# Shaping an antibody against a DUF3572 protein

A surface that mixes acidic side chains with greasy ones poses a chemical problem. Covering the greasy parts releases water favorably, but a carboxylate that loses its water needs new partners. The target here, a DUF3572 domain-containing protein from Alphaproteobacteria, presents such a mixture on a mostly helical site.

The target sequence: MTRSVETPPGGAAHGLAIQGLSFIAEDMDRLGQFLALSGFGPAELRARAGDPAFLGGVLDFLLSDEALVVAFADWAAVDPASVLALRQKLPGGSIE

The starting antibody Fv, with heavy and light variable domains: VH: EVQLVQSGGGLVKPGGSLRLSCAASGITISSYHMSWVRQAPGKGLEWVSVISRLSYIFYADSVKGRFTISRDNSKNTLYLQMNSLRAEDTAVYYCARLTSSSGIGLYFDYWGQGTLVTVSS VL: DIQMTQSPSSLSASVGDRVTITCRASQSISKYLNWYQQKPGKAPKLLIYAANKLQSGVPSRFSGSGSETEFTLTISSLHPDDFATYYCQQGWLVPPPTFGQGTKVEIK

Folding the sequences together gives this model.
Amino acid sequence: MTRSVETPPGGAAHGLAIQGLSFIAEDMDRLGQFLALSGFGPAELRARAGDPAFLGGVLDFLLSDEALVVAFADWAAVDPASVLALRQKLPGGSIE
Amino acid sequence: EVQLVQSGGGLVKPGGSLRLSCAASGITISSYHMSWVRQAPGKGLEWVSVISRLSYIFYADSVKGRFTISRDNSKNTLYLQMNSLRAEDTAVYYCARLTSSSGIGLYFDYWGQGTLVTVSS
Amino acid sequence: DIQMTQSPSSLSASVGDRVTITCRASQSISKYLNWYQQKPGKAPKLLIYAANKLQSGVPSRFSGSGSETEFTLTISSLHPDDFATYYCQQGWLVPPPTFGQGTKVEIK
Repeated sequence: MTRSVETPPGGAAHGLAIQGLSFIAEDMDRLGQFLALSGFGPAELRARAGDPAFLGGVLDFLLSDEALVVAFADWAAVDPASVLALRQKLPGGSIE
Repeated sequence: EVQLVQSGGGLVKPGGSLRLSCAASGITISSYHMSWVRQAPGKGLEWVSVISRLSYIFYADSVKGRFTISRDNSKNTLYLQMNSLRAEDTAVYYCARLTSSSGIGLYFDYWGQGTLVTVSS
Repeated sequence: DIQMTQSPSSLSASVGDRVTITCRASQSISKYLNWYQQKPGKAPKLLIYAANKLQSGVPSRFSGSGSETEFTLTISSLHPDDFATYYCQQGWLVPPPTFGQGTKVEIK
């Protein structure tokens, strides 16, 4: 895909992680669980929404539970396997 | 038919306490996120609190530490315990169902009739 | 918190007029914007959700548009029953959901 010239490395991963944050925030139960595990308050989430390391953590949360990542992938209309692959493009991922 | 019937309002002095009730029929409140929204006289709407389906709880900064949201699933009733009341808490308080759907965000689709709380000397 | 600013604060219009109310967010909220109608002494009633989706039972003369930071509610032909105050509300990301200050529509 030649459009990658206008999308910096990890741009698709960044976009998917923003969708991940939206998916979490649209369900008060998912949001409550994410905040409890991360230790952040709600205001901190808005402040950090542009931070690539934070966004990597969002995908890690989704990937921590197979049912959760499948639900997210269905919600985002993406292949569940691509969530793991794109996570690796953000800070704190495995060598890929 | 979904109905949210509120009670428990009234006049209270500053520093006092009051408990609002919101009895639901047509829905099981434990299956939904339930919220309180208030409206000061002549003013707009202000979100107060929500309790999620799994009992995660969130408060507006203006009421945190003073108000407690809870529910009794056996009575299908939502509560707001208001302590250390201040004049600025004077408002009509609504209970409402807070709904979310994939790609839609958060919105309030069913509302109670409202209960007036007046905090005055 | 995301601040929501409505304009105008009030307006007067005749039956049959086209009415437009705007709502501006202090930061992008994508399409997570809702509109409510509130008549005196009554609870708010949901009209529009997700910027442009009409709630069941709401007349088709109501429509919504916009995204990111700028949103509009349009009443294509004002009815006497449309006398009310209208509120926008953002439901993006995390609590608190926040409301605009309201727009009072008065029918001449």

Every structure and every effect on binding described here is computed, not measured. Numbering runs sequentially along each chain, without an antibody numbering scheme. Each candidate carries one or two swaps and is compared with the baseline, the best design so far.

In the starting model, heavy CDR-H2 covers target M28 and D29, heavy CDR-H3 reaches target E26 and W75, and light CDR-L3 lies against nonpolar side chains near target R46.

Candidate 1. With heavy S52G and heavy L98M, recognition of the target is predicted to deteriorate. Heavy S52, in CDR-H2, rests against target M28 and hydrogen bonds to D29, while heavy L98, in CDR-H3, only grazes target M28. The variant has no reliable bound structure. Losing the serine hydroxyl is a plausible cause, but the two swaps cannot be separated. Neither is kept.

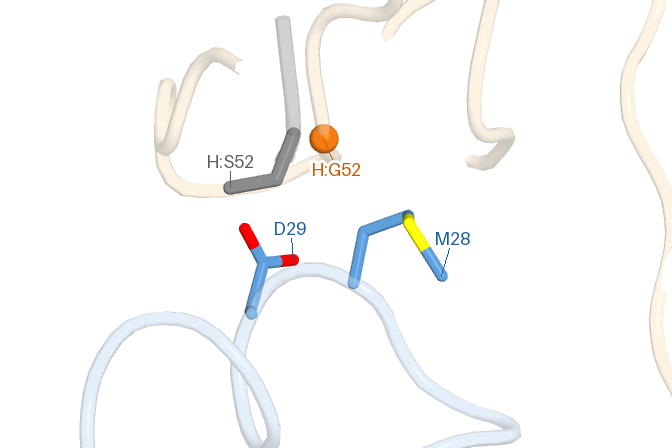
Heavy S52G beside target M28 and D29, with the old side chain in gray, the new one in orange and target residues in blue. The close-ups each come from a single predicted structure, whose polar contacts are dashed; only those that persist from model to model count as bonds in the text.

Candidate 2. Built from the baseline, the heavy S101W and heavy G103F variant is the weaker predicted binder. Both positions lie in CDR-H3, where S101 brushes target E26 and the G103 backbone hydrogen bonds to it. The variant's placement is uncertain. Two large rings may crowd a loop that has to approach closely, and both are dropped.

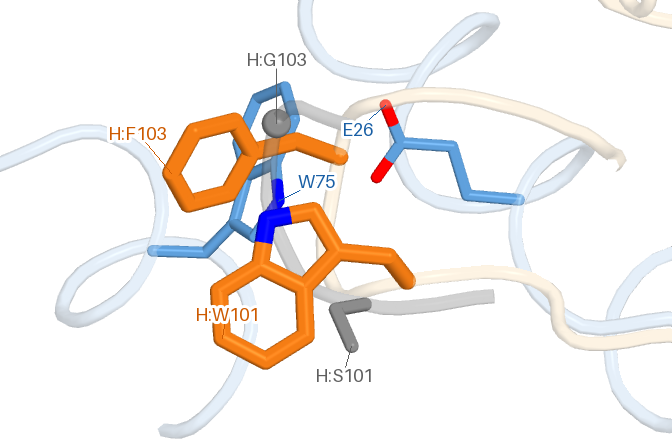
Heavy S101W and G103F, laid onto the earlier design's pose, with target E26 and W75.

Candidate 3. As a result of heavy F58I, predicted affinity is about unchanged. This CDR-H2 phenylalanine lies against target M28, L31, L35 and P42. Isoleucine keeps all but M28, and heavy S102 gains a hydrogen bond to target E26. The patch seems to accept nonpolar bulk without requiring a ring. With no clear gain, heavy F58 stays.

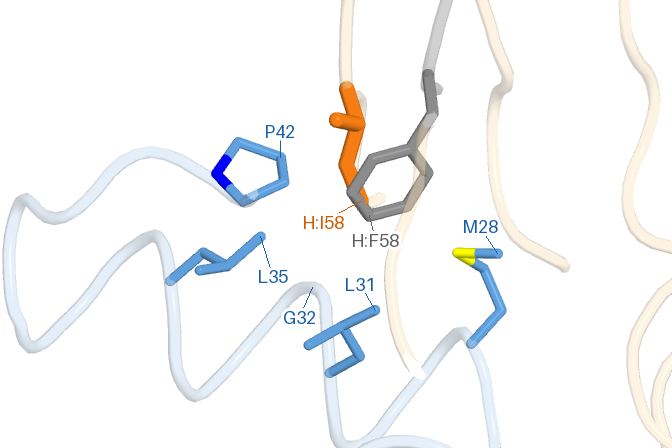
Heavy F58I among target M28, L31, G32, L35 and P42.

Candidate 4. Put simply, heavy G105H is expected to make the antibody stick less tightly. This CDR-H3 glycine makes only glancing contact with target E26, and the histidine version yields no dependable complex, so the contacts do not explain the loss. Glycine may matter for its small size or the backbone angles it allows. It is retained.

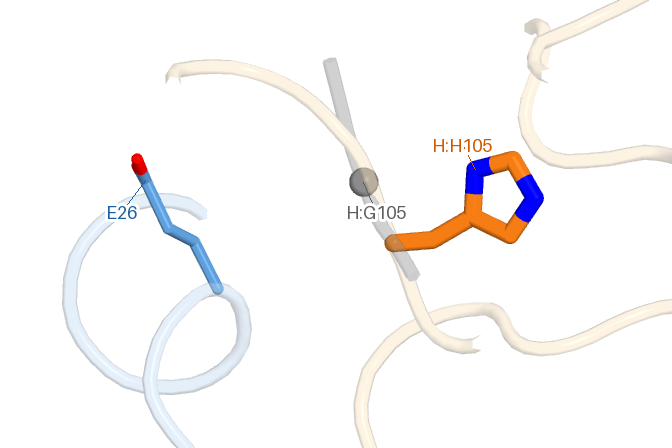
Heavy G105H next to target E26.

Candidate 5. For heavy S102I, the computed result is a loss of binding relative to the baseline. The serine, in CDR-H3, both touches target W75 and hydrogen bonds to it. With isoleucine, the antibody cannot be placed with confidence. Its side chain cannot hydrogen bond, which suggests that nonpolar contact is not enough here, even beside a tryptophan. The swap is discarded.

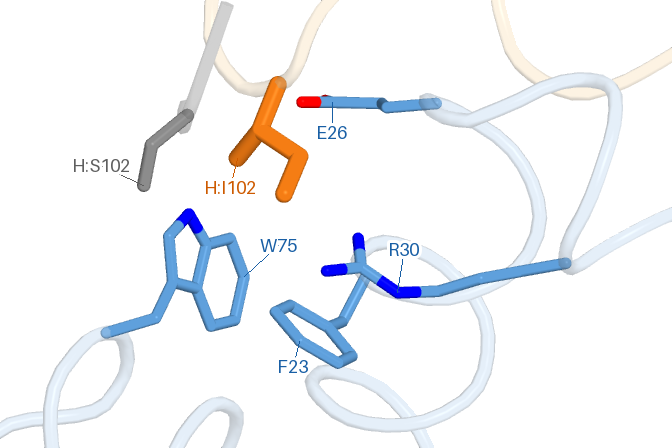
Heavy S102I with target F23, E26, R30 and W75.

Candidate 6. Light P95Q, set against the baseline, comes out worse in the prediction. This CDR-L3 proline touches target M28, and its backbone hydrogen bonds to target R46. No trustworthy arrangement emerges for glutamine. Proline's ring restricts the backbone and may hold the loop ready for both contacts, so the baseline stands.

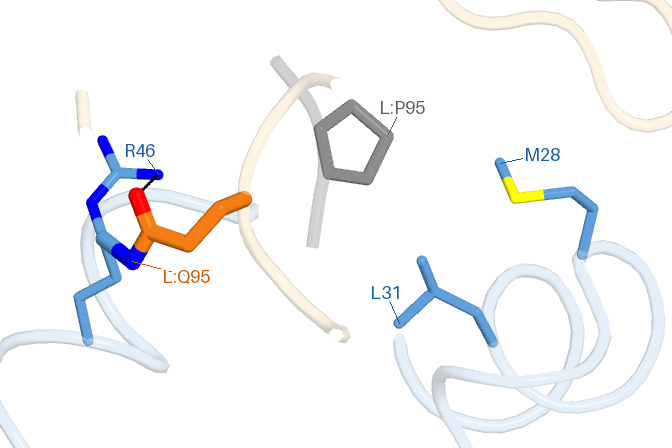
Light P95Q with target M28, L31 and R46.

Candidate 7. Should heavy S102R and light W92F be made together, recognition is predicted to improve. Heavy S102 hydrogen bonds to target W75, whereas arginine bonds to the backbone of target D74 and W75 while still lying against the tryptophan. In CDR-L3, light W92 skims target S22 and its replacement has no stable contact. Light V94 also stops packing against target R46. Arginine's long reach and hydrogen bond donors suit backbone carbonyls, but this candidate cannot assign credit to either swap. Both enter the baseline.

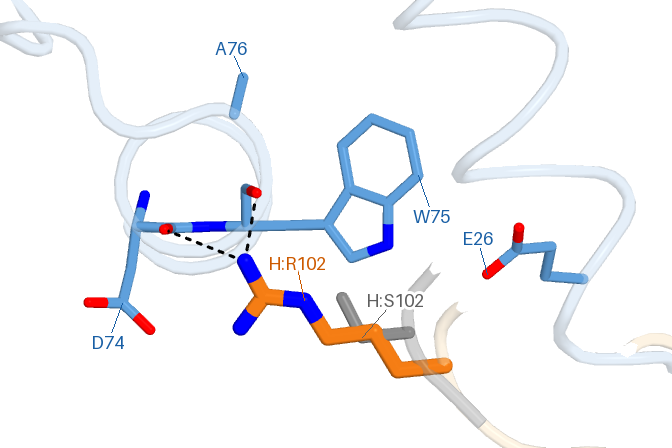
Heavy S102R with target E26, D74, W75 and A76.

Candidate 8. The variant carrying heavy S100P and light Y32V is modelled as a weaker binder than the new baseline. Heavy S100, in CDR-H3, hydrogen bonds to the backbone of target E26, and light Y32, in CDR-L1, bonds to the same residue. Proline merely touches it, and valine makes no lasting target contact. Added packing, by light I2 and V94 on target R46 and light P95 on target M28, apparently fails to repay the lost hydrogen bonds. Both swaps are dropped.

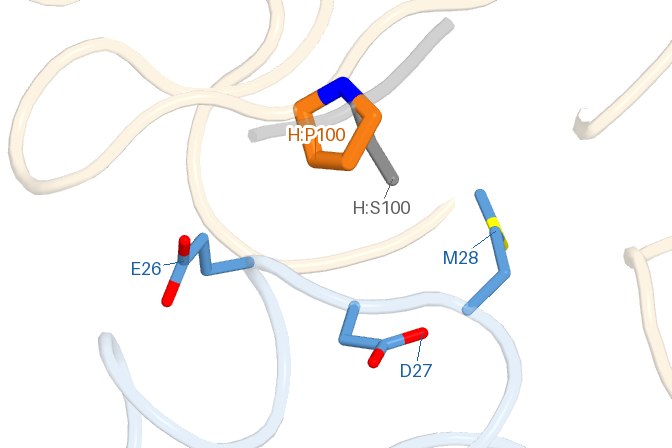
Heavy S100P beside target E26, D27 and M28.

Candidate 9. As a result of heavy L54Y, predicted affinity is lost. At this CDR-H2 position, either residue rests on target D29 and hydrogen bonds to it through the backbone. The variant even adds a salt bridge from heavy R53 to target D27, and contact between light I2 and target R46. These contacts do not account for the decline. Leucine stays.

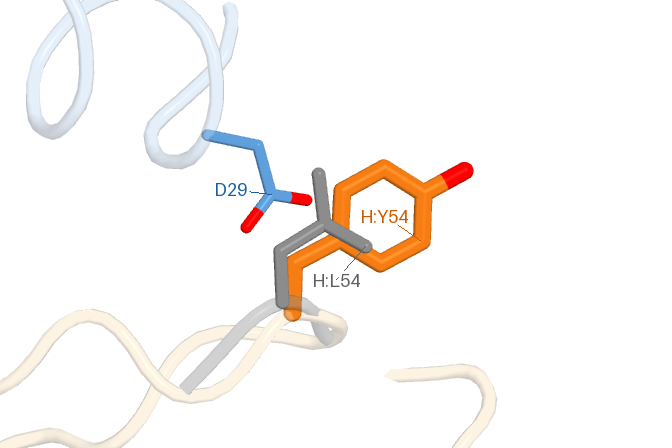
Heavy L54Y next to target D29.

Candidate 10. In plain terms, heavy Y56S is predicted to make the antibody stick far less tightly. This CDR-H2 tyrosine spreads across target D29, G32 and Q33, and with serine no convincing complex forms. A glycine in a helix leaves a shallow space that a ring can cover, and serine is probably too short to reach it. The swap is rejected.

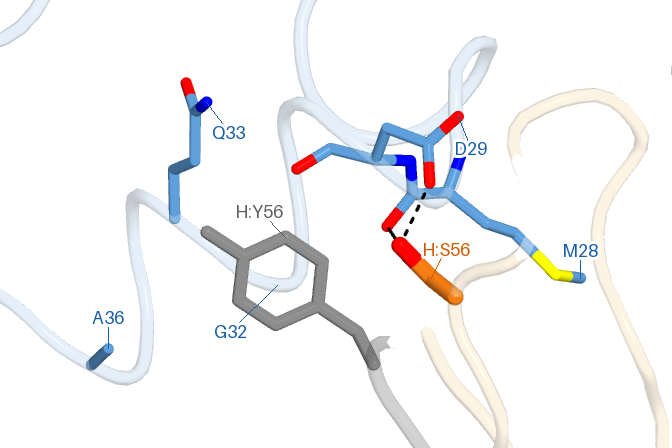
Heavy Y56S with target M28, D29, G32, Q33 and A36.

Candidate 11. For heavy R102E, modelled binding shows a loss relative to the baseline. Glutamate still touches target W75, but arginine's hydrogen bonds to the backbone of target D74 and W75 disappear. A carboxylate cannot donate to carbonyls, and its charge is probably unwelcome near target E26 and D74. Arginine is kept.

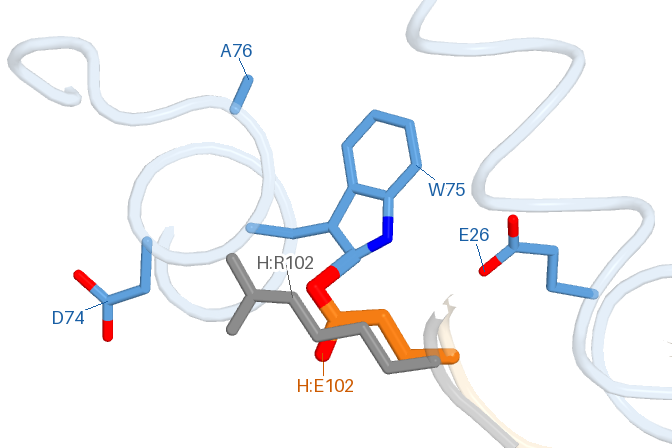
Heavy R102E with target E26, D74, W75 and A76.

Candidate 12. Heavy V50K, compared with the baseline, is computed to be far worse. The valine, in CDR-H2, sits against target M28, and the lysine variant has no well-defined binding position. A long, charged side chain probably fits poorly where a compact, greasy one meets methionine. Valine remains.

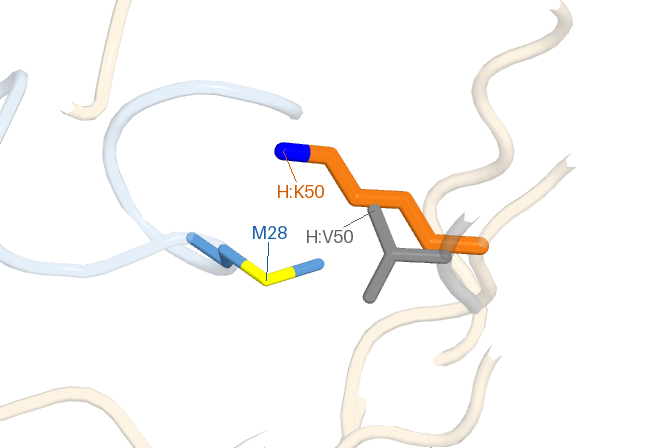
Heavy V50K beside target M28.

Candidate 13. If heavy Y56T is made, recognition is expected to deteriorate sharply. Tyrosine's contact with target D29, G32 and Q33 again gives way to an uncertain complex. Threonine, like serine, retains a hydroxyl, so the two results together point to the broad ring as the likely asset. Tyrosine stays.

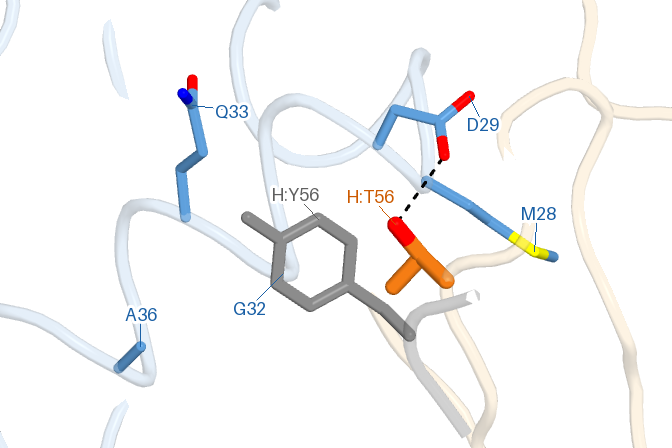
Heavy Y56T with target M28, D29, G32, Q33 and A36.

Candidate 14. Made from the baseline, the light L93I and light V94N variant is the weaker binder in the model. In CDR-L3, L93 touches target S22, A25 and E26, whereas isoleucine reaches only A25. Light V94 contacts target P42, and its backbone hydrogen bonds to target R46. Asparagine instead touches target L31 and bonds to the P42 backbone. Light P95 gains contact with target M28, while heavy R102 loses its bond to the target W75 backbone. Altered shape or added polarity could be responsible, and neither swap is kept.

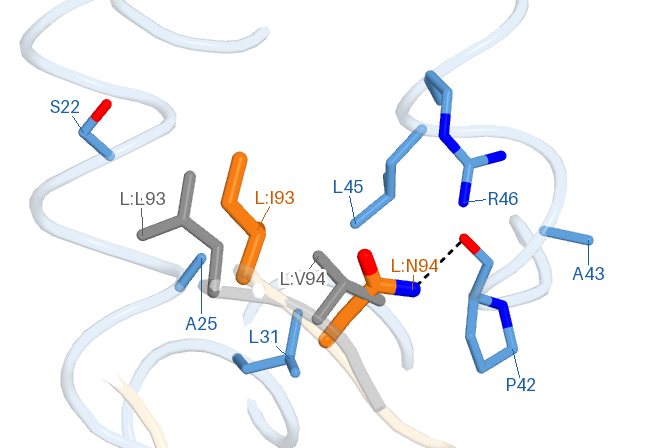
Light L93I and V94N with target S22, A25, L31, P42 and R46.

Candidate 15. With heavy R102W, a great deal of predicted affinity is lost. Arginine lies on target W75 and bonds to the backbone there and at D74, but the tryptophan variant cannot be positioned reliably. A rigid, neutral ring probably cannot reproduce the reach of arginine's flexible, charged side chain. The baseline is unchanged.

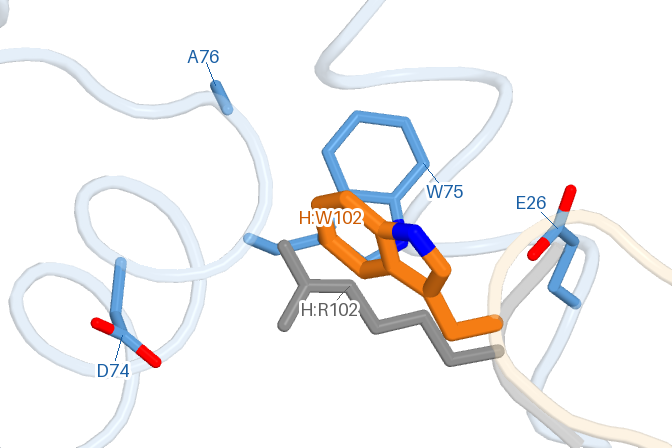
Heavy R102W with target E26, D74, W75 and A76.

Candidate 16. Put simply, heavy H33D is predicted to make the antibody stick more tightly. This CDR-H1 position touches target M28 both before and after. The differences appear elsewhere: heavy R53 gains a salt bridge to target D27 and packs against D29, and light I2 meets target R46. An added acid is a surprise at an acidic site. It may help orient heavy R53, though that is an inference. Heavy D33 joins the baseline.

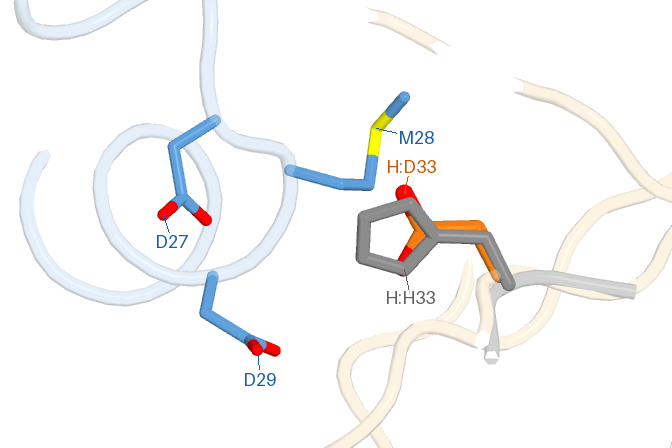
Heavy H33D beside target D27, M28 and D29.

Candidate 17. For heavy R102E, now tried with heavy D33 in place, the result is a large predicted loss of binding. In this baseline, arginine lies against target E26 and W75 and bonds to the W75 backbone. Glutamate touches and hydrogen bonds to target W75 but leaves E26. Repulsion between the acids may outweigh that hydrogen bond. Arginine stays.

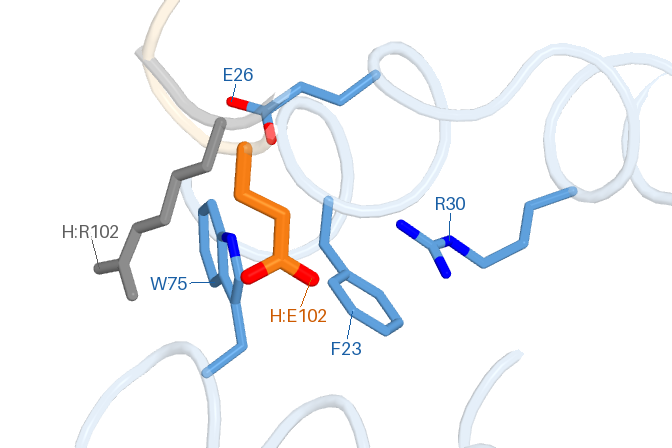
Heavy R102E with target F23, E26, R30 and W75.

Candidate 18. Heavy I104S, set against the baseline, comes out better in the prediction. The isoleucine, in CDR-H3, has no persistent target contact. With serine, the backbone at heavy S104 and G105 hydrogen bonds to target E26. Heavy S100 also gains contact with target E26, and heavy R102 bonds to the target D74 backbone. In exchange, heavy F58 loses touch with target L31, and light L93 with target A25. The small side chain may let the loop settle around the glutamate. The swap is kept.

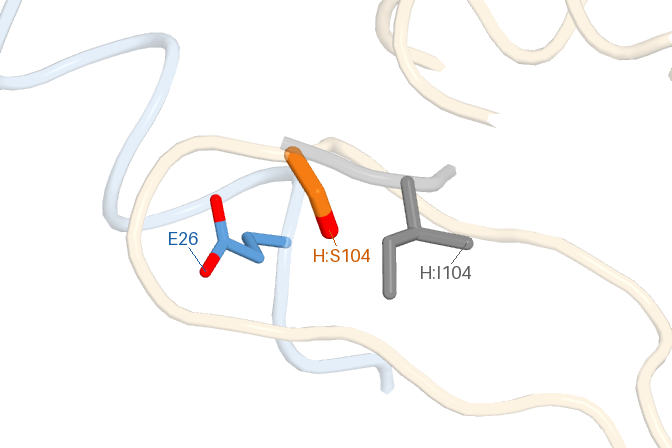
Heavy I104S next to target E26.

The best design overall is candidate 18, which carries heavy H33D, S102R and I104S along with light W92F. It is predicted to bind far better than the starting antibody, and its interface is modelled with confidence.

Its sequence: VH: EVQLVQSGGGLVKPGGSLRLSCAASGITISSYDMSWVRQAPGKGLEWVSVISRLSYIFYADSVKGRFTISRDNSKNTLYLQMNSLRAEDTAVYYCARLTSSRGSGLYFDYWGQGTLVTVSS VL: DIQMTQSPSSLSASVGDRVTITCRASQSISKYLNWYQQKPGKAPKLLIYAANKLQSGVPSRFSGSGSETEFTLTISSLHPDDFATYYCQQGFLVPPPTFGQGTKVEIK

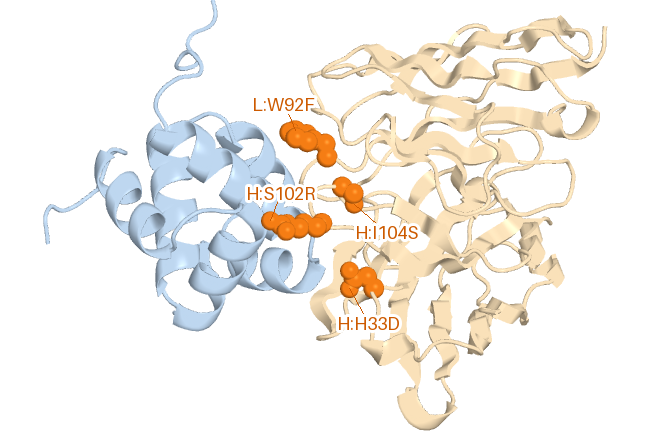
The whole final complex, with the target in pale blue, the antibody in pale orange and side chains that differ from the start as orange spheres.

So what does this target want? Around target E26, the predictions favor a CDR-H3 loop of small residues, with heavy G103, S104 and G105 offering backbone hydrogen bonds. At heavy 102 they favor arginine, which reaches the backbone of target D74 and W75. Target D29 takes hydrogen bonds from heavy S52 and the heavy L54 backbone, and heavy R53 forms salt bridges with target D27 and D29. Aspartate is preferred to histidine at heavy 33 despite lying near target D29, so charge has to be judged position by position.

On the greasy parts, the predictions favor close nonpolar cover: valine at heavy 50 by target M28, phenylalanine or isoleucine at heavy 58 by target L35 and P42, and tyrosine's ring at heavy 56 over target G32. They also favor keeping light L93, V94 and P95, in a loop whose backbone engages target R46.

The strongest predicted penalties come from shrinking heavy 56, putting lysine at heavy 50, and placing tryptophan or glutamate at heavy 102. The predictions also argue against tyrosine at heavy 54, isoleucine at heavy 102, and candidates that add bulk at the CDR-H3 glycines or remove hydrogen bond donors around target E26 and D29.